# Design review: a minibinder against FlgN

The binder covers a long, mostly helical surface of the flagellar protein FlgN from Betaproteobacteria, where hydrophobic patches lie among polar and charged side chains. The first helix of the 76-residue minibinder makes most of the contact, with help from the third. All structures and binding effects here are computed estimates that await experimental testing.

Target sequence: MSERALFVSDQLIQLLALEFEALKSQDLDRFESLQDGKNDLLTELSALCPSPEDLQNLPEWDALRESLIQCRDMHRRNAVLIERKLDTIRGALHSLRAGESGSPVEVYDRLGQVARFSRGRGYQEV

Starting design: PMSEEELRERQRRYVRARMIQRGYAALLDMLGDLGDSAEALERVPIDAEDDPELAEELREIQRHYVRILREIAARR

Folding the sequences together gives this model.
Amino acid sequence: MSERALFVSDQLIQLLALEFEALKSQDLDRFESLQDGKNDLLTELSALCPSPEDLQNLPEWDALRESLIQCRDMHRRNAVLIERKLDTIRGALHSLRAGESGSPVEVYDRLGQVARFSRGRGYQEV
Amino acid sequence: PMSEEELRERQRRYVRARMIQRGYAALLDMLGDLGDSAEALERVPIDAEDDPELAEELREIQRHYVRILREIAARR
């Protein structure tokens, strides 16, 4: 029983690594395609895991517990990447809105020539 | 440079991904005996403010994992 649970958790680790690569390459189609398999593995794992008390206390489950910790850490890494992508998109949308409001964001020397600098801006009168 | 519409479409997809990841985090925490994981996930706000179709998708994802968490809790 613990042998099967450990095998399933190893499959989940491999899937989480594929998920990480998909997120790094911004391949959301692949990310989304992995989720059914991830659901299946988590469901099977939950049916195979011992009681939480036994998982924490019996040495025969130490390998599974370590594997689950690894799954949790890999999952957290993937979640951080998603948050970073959302932050980047939010910043890009903010920049577009600032430019769209006709702000003189752009610099002046040669009107329309935008050099980047910078901070948000503030340049222009009115 | 990506248009505003393209950026918003990618934003919607990553917001969906974030809810999926929250569901999986709750499942992994359940395996460590967190008896209120389903209720905690159920309370996560649906952050899709001007997109009712996205909001419904996020609610479906949320309900899916809450159902799984409750089944697991009932077996324990």

Each mutant is made from, and compared with, the incumbent, meaning the best design so far. All edits are to the binder.

## 1. Q to M at position 21

Binder Q21, in the first helix, hydrogen-bonds to target E19 and K38 and rests against F31, H75 and I82. The edit's predicted effect on binding is favorable, and it is carried forward. Methionine gives up those hydrogen bonds but extends the packing to target E19, N78 and A79. A longer nonpolar stretch probably suits this partly hydrophobic pocket.

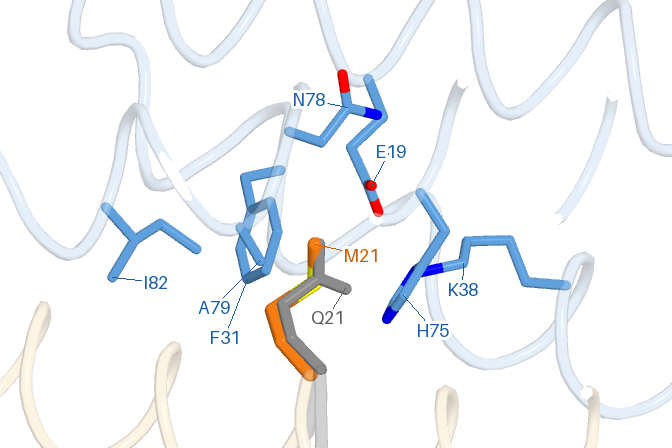
Q to M at position 21, with the old side chain gray, the new one orange, and target residues including F31, H75 and I82 blue. Here and below, any dashes link polar atoms that lie close in one sampled model; the description keeps to bonds found in a majority of the models.

## 2. E to K at position 49

Binder E49, in a loop, forms a salt bridge with target R90. In a word, the prediction is neutral. Lysine finds no lasting contact, which suggests the bridge contributes little.

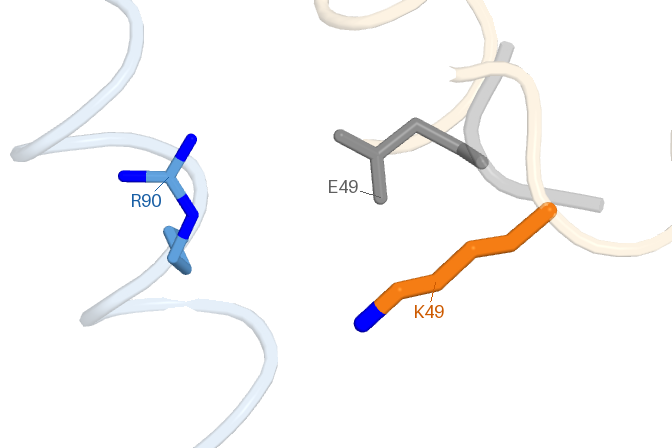
E to K at position 49, with target R90.

## 3. Y to L at position 14

Binder Y14 lies against target L28, I82, K85, L86 and I89. Neither incumbent nor mutant is predicted to be the better binder. Leucine reaches all but I82, so a smaller hydrophobic side chain seems sufficient.

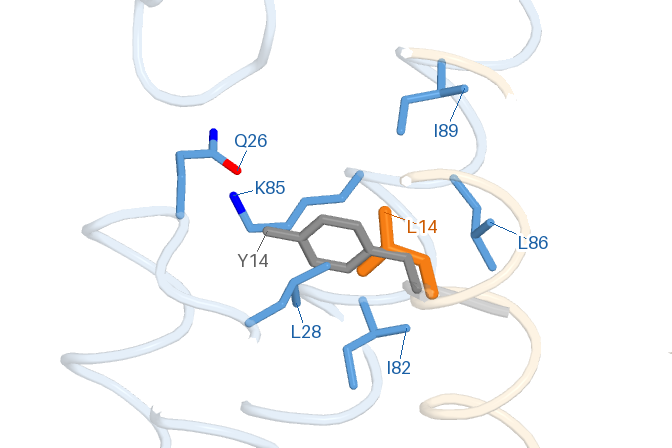
Y to L at position 14, with target L28, I82, K85, L86 and I89.

## 4. R to S at position 10

Binder R10 hydrogen-bonds to target Q26. The computed effect on binding is negligible. Serine only grazes target K85 and I89, so the lost bond appears dispensable.

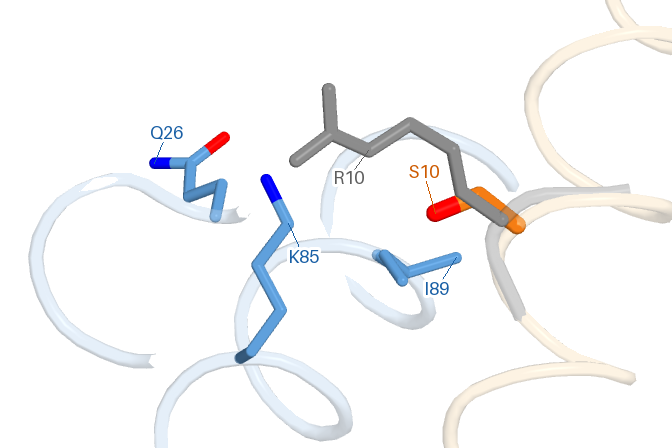
R to S at position 10, with target Q26, K85 and I89.

## 5. V to I at position 15 and E to Q at position 49

Binder V15 touches target L86, while binder E49 pairs with target R90. The modelled result is best summed up as neutral. Isoleucine keeps the same neighbor and glutamine has no stable partner, again suggesting that the salt bridge is optional.

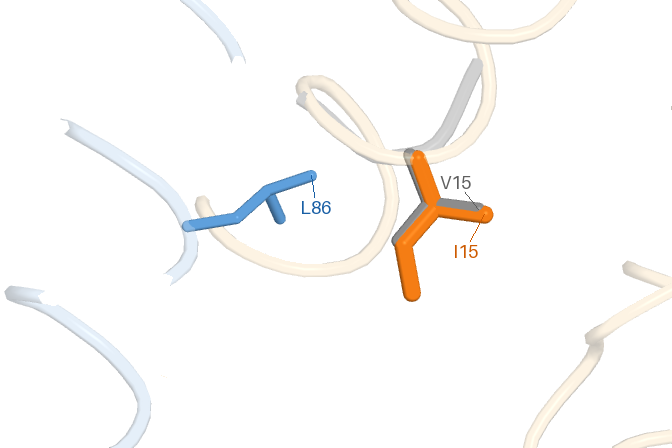
V to I at position 15, with target L86.

## 6. A to I at position 17

Binder A17 sits against target F31 and I82. Between mutant and incumbent, the prediction favors neither. Isoleucine also reaches target L28, but binder V15 loses target L86 and binder M21 loses target I82. The gain and losses may cancel.

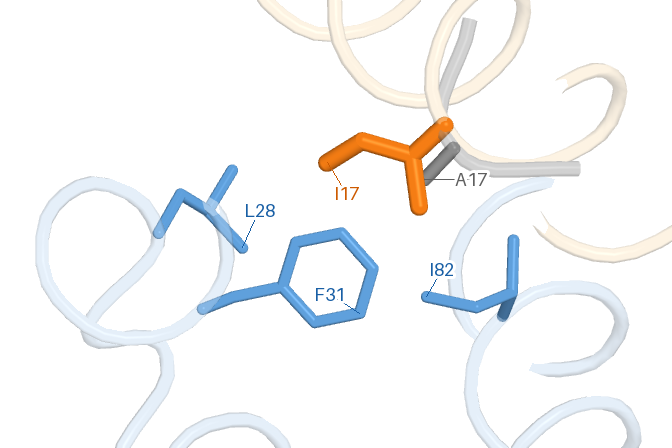
A to I at position 17, with target L28, F31 and I82.

## 7. R to Q at position 8 and L to V at position 27

Binder R8 touches target L93 near the like-charged R97, and binder L27 meets target L42. Together the edits have no clear effect on predicted binding. Glutamine removes the charge but only brushes its neighbors, while valine still reaches target L42. Reduced repulsion may offset reduced packing.

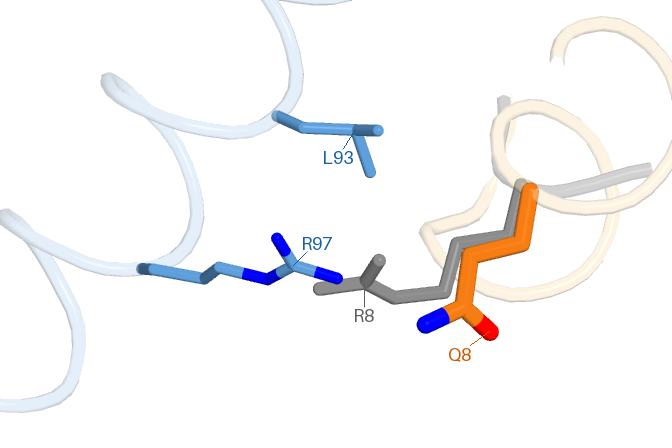
R to Q at position 8, with target L93 and R97.

## 8. D to E at position 29

Binder D29, late in the first helix, has no persistent target contact. The computed verdict is neutral. Glutamate has none either, so the longer acid probably changes little.

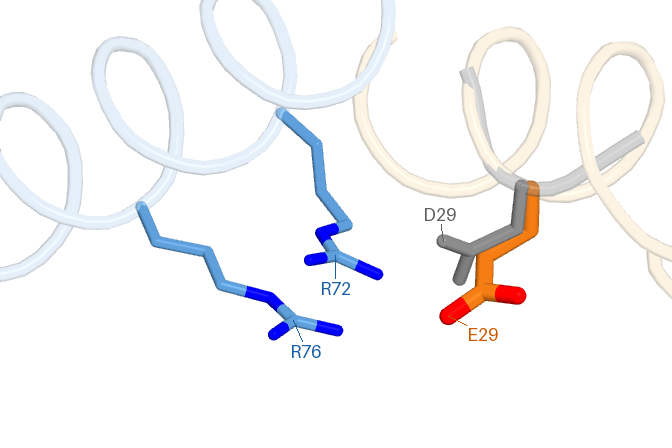
D to E at position 29, with target R72 and R76.

## 9. R to Q at position 10

Binder R10 still hydrogen-bonds to target Q26 in the incumbent. Of the two designs, neither is expected to bind better. Glutamine leans on target I89 instead. Taken with the serine mutant, this points to a tolerant position.

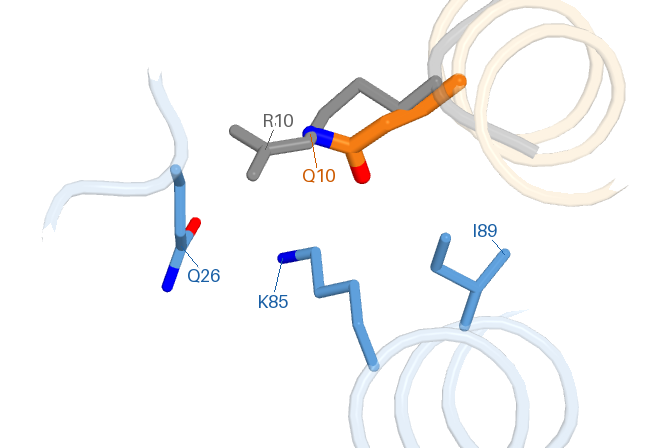
R to Q at position 10, with target Q26, K85 and I89.

## 10. Q to R at position 11 and Y to Q at position 24

Binder Q11 touches target I89. Binder Y24 sits among target L12, K38, N39, L42 and H75, hydrogen-bonding to the K38 backbone. The pair's predicted effect on binding is essentially null.

Arginine adds contact with target L93. Glutamine hydrogen-bonds to target Q35, K38 and N39 while staying against L42 and H75, so polar bonds may compensate for the missing ring.

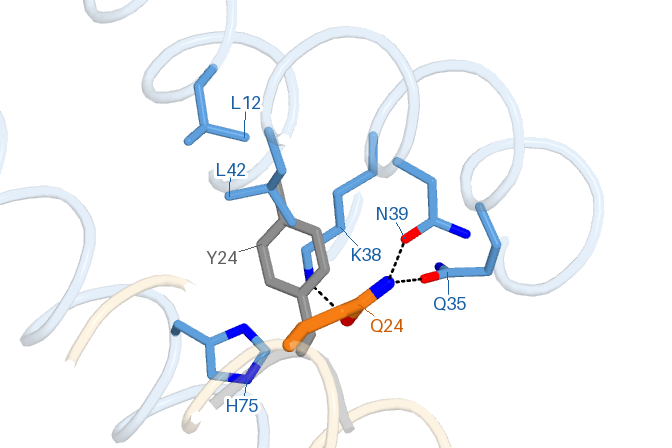
Y to Q at position 24, with target Q35, K38, N39, L42 and H75.

## 11. Y to Q at position 24 and G to L at position 32

Binder Y24 occupies the same site around target K38, and binder G32 only skims target Q56. In a word, predicted binding is better, and both edits join M21 in the incumbent.

Glutamine repeats its hydrogen bonds, while leucine settles against target L68, I69 and R72. Covering that patch is a plausible reason, and leucine also favors a helix more than glycine does. The previous mutant's tie fits this reading, but neither edit is tested alone.

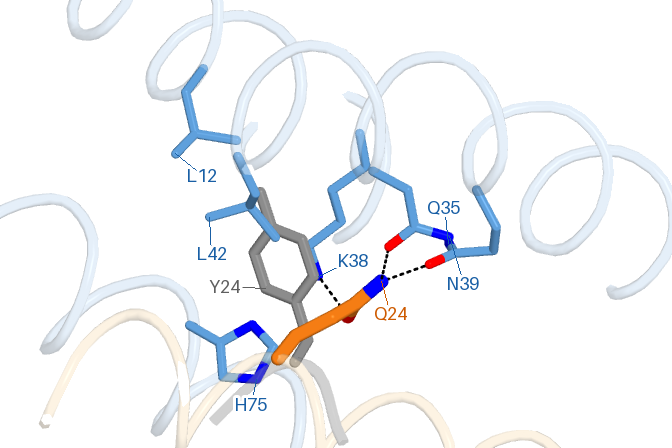
Y to Q at position 24, with target L12, Q35, K38, N39, L42 and H75.

## 12. L to P at position 27 and D to L at position 29

Binder L27 rests on target L42, while binder D29 is at the edge of contact with target R72 and R76. Of the two designs, the better predicted binder is the incumbent, which stays.

Proline loses target L42 and scarcely reaches S46, while the new leucine meets target R72. The backbone hydrogen bond between binder A25 and target H75 disappears. Proline lacks a backbone NH and may distort the helix, although the edits' effects cannot be separated.

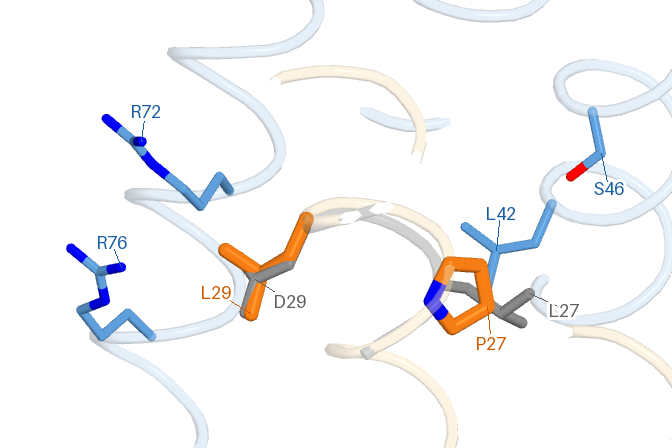
L to P at position 27 and D to L at position 29, with target L42, S46, R72 and R76.

## 13. M to R at position 21

Binder M21 nestles among target E19, F31, H75, N78, A79 and I82. The modelled effect on binding is negligible, so methionine stays. Arginine lies along target H75, A79 and I82 and adds hydrogen bonding to H75, but approaches the like-charged K38. Its long aliphatic stem may stand in for methionine.

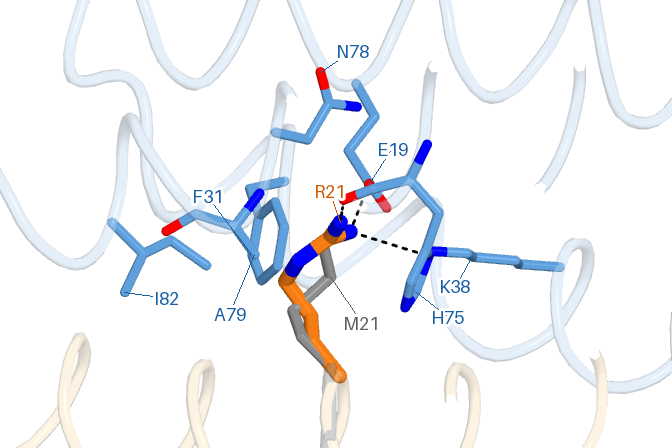
M to R at position 21, with target K38, H75, A79 and I82.

## 14. E to L at position 4

Binder E4 lies near another acid, target E100. The prediction comes out neutral. Leucine makes only glancing contact with target L93, L96 and E100, and binder R8 loses target L93. This end of the helix may be too peripheral for the charge to matter much.

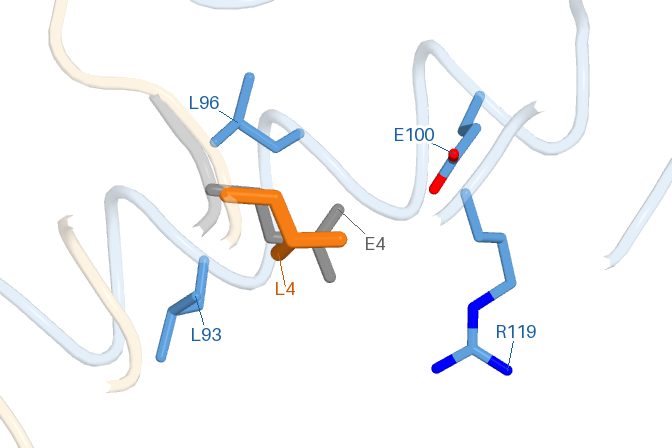
E to L at position 4, with target L93, L96 and E100.

## 15. Y to F at position 65

Binder Y65, in the third helix, hydrogen-bonds to target N39. Neither mutant nor incumbent has the edge in computed binding. Phenylalanine lacks the hydroxyl and hardly engages that residue, suggesting the bond is expendable.

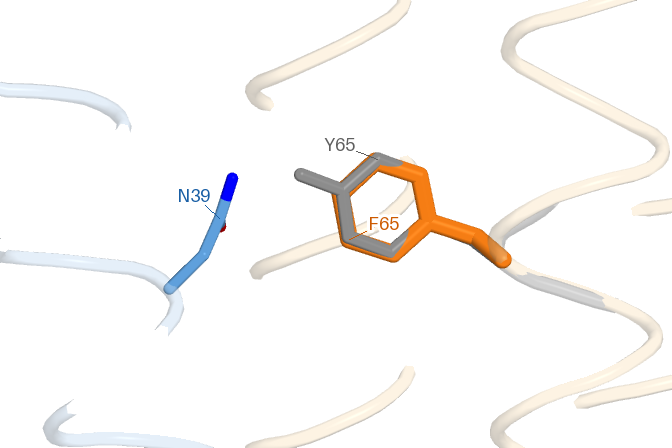
Y to F at position 65, with target N39.

## 16. D to A at position 36

Binder D36, in the loop after the first helix, makes no sustained contact with the target. The edit's predicted effect on binding is strongly favorable, and it is kept.

Alanine has no lasting contact either. Elsewhere, binder D29 gains a salt bridge with target R72, and binder E49 loses its bridge with target R90. These contacts do not explain so large a gain, though a change in the loop's preferred shape is possible.

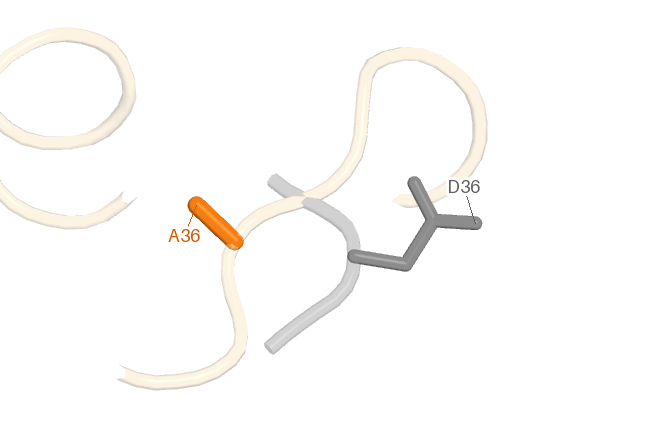
D to A at position 36, with no target residue near enough to draw.

## The resulting design

The best design is mutant 16, which carries Q to M at position 21, Y to Q at position 24, G to L at position 32 and D to A at position 36. It is predicted to bind far better than the start, and its interface is modelled with confidence.

Final sequence: PMSEEELRERQRRYVRARMIMRGQAALLDMLLDLGASAEALERVPIDAEDDPELAEELREIQRHYVRILREIAARR

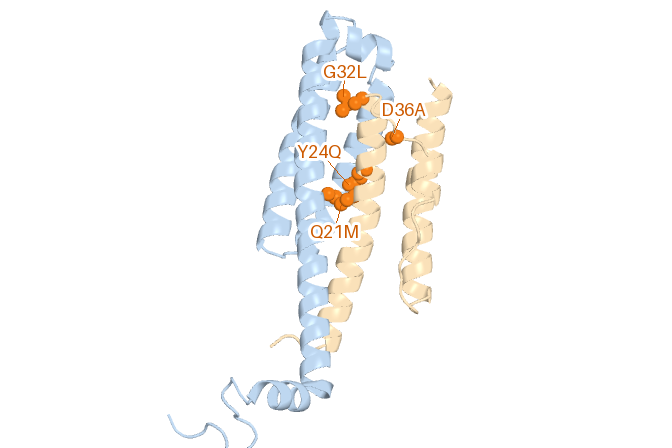
The final complex, with the target pale blue, the binder pale orange and side chains that differ from the start as orange spheres.

## What FlgN wants from a binder

The predictions favor a long, unbroken helix with a largely hydrophobic face. Binder L7, Y14, V15 and A17 cover the surface around target F31, L86, I89 and L93, and leucine serves about as well at position 14. Binder L27, L28 and L31 cover target L42, S46, C71 and H75. Binder R13 pairs with target D29 and E32, and binder R18 and R22 with target E83, though no mutant edits these arginines.

At binder position 21, a long side chain that lies against target H75, A79 and I82 is preferred, with methionine ahead of glutamine and arginine comparable to methionine. A hydrogen-bonding glutamine at position 24 is favored together with leucine at position 32, facing target L68 and I69. Alanine is strongly preferred to aspartate at loop position 36, for reasons that remain unclear.

The edits tried at binder positions 4, 10, 49 and 65 make little predicted difference. The combination to avoid is proline at position 27 with leucine at position 29, most plausibly because proline disrupts the helix that carries the interface.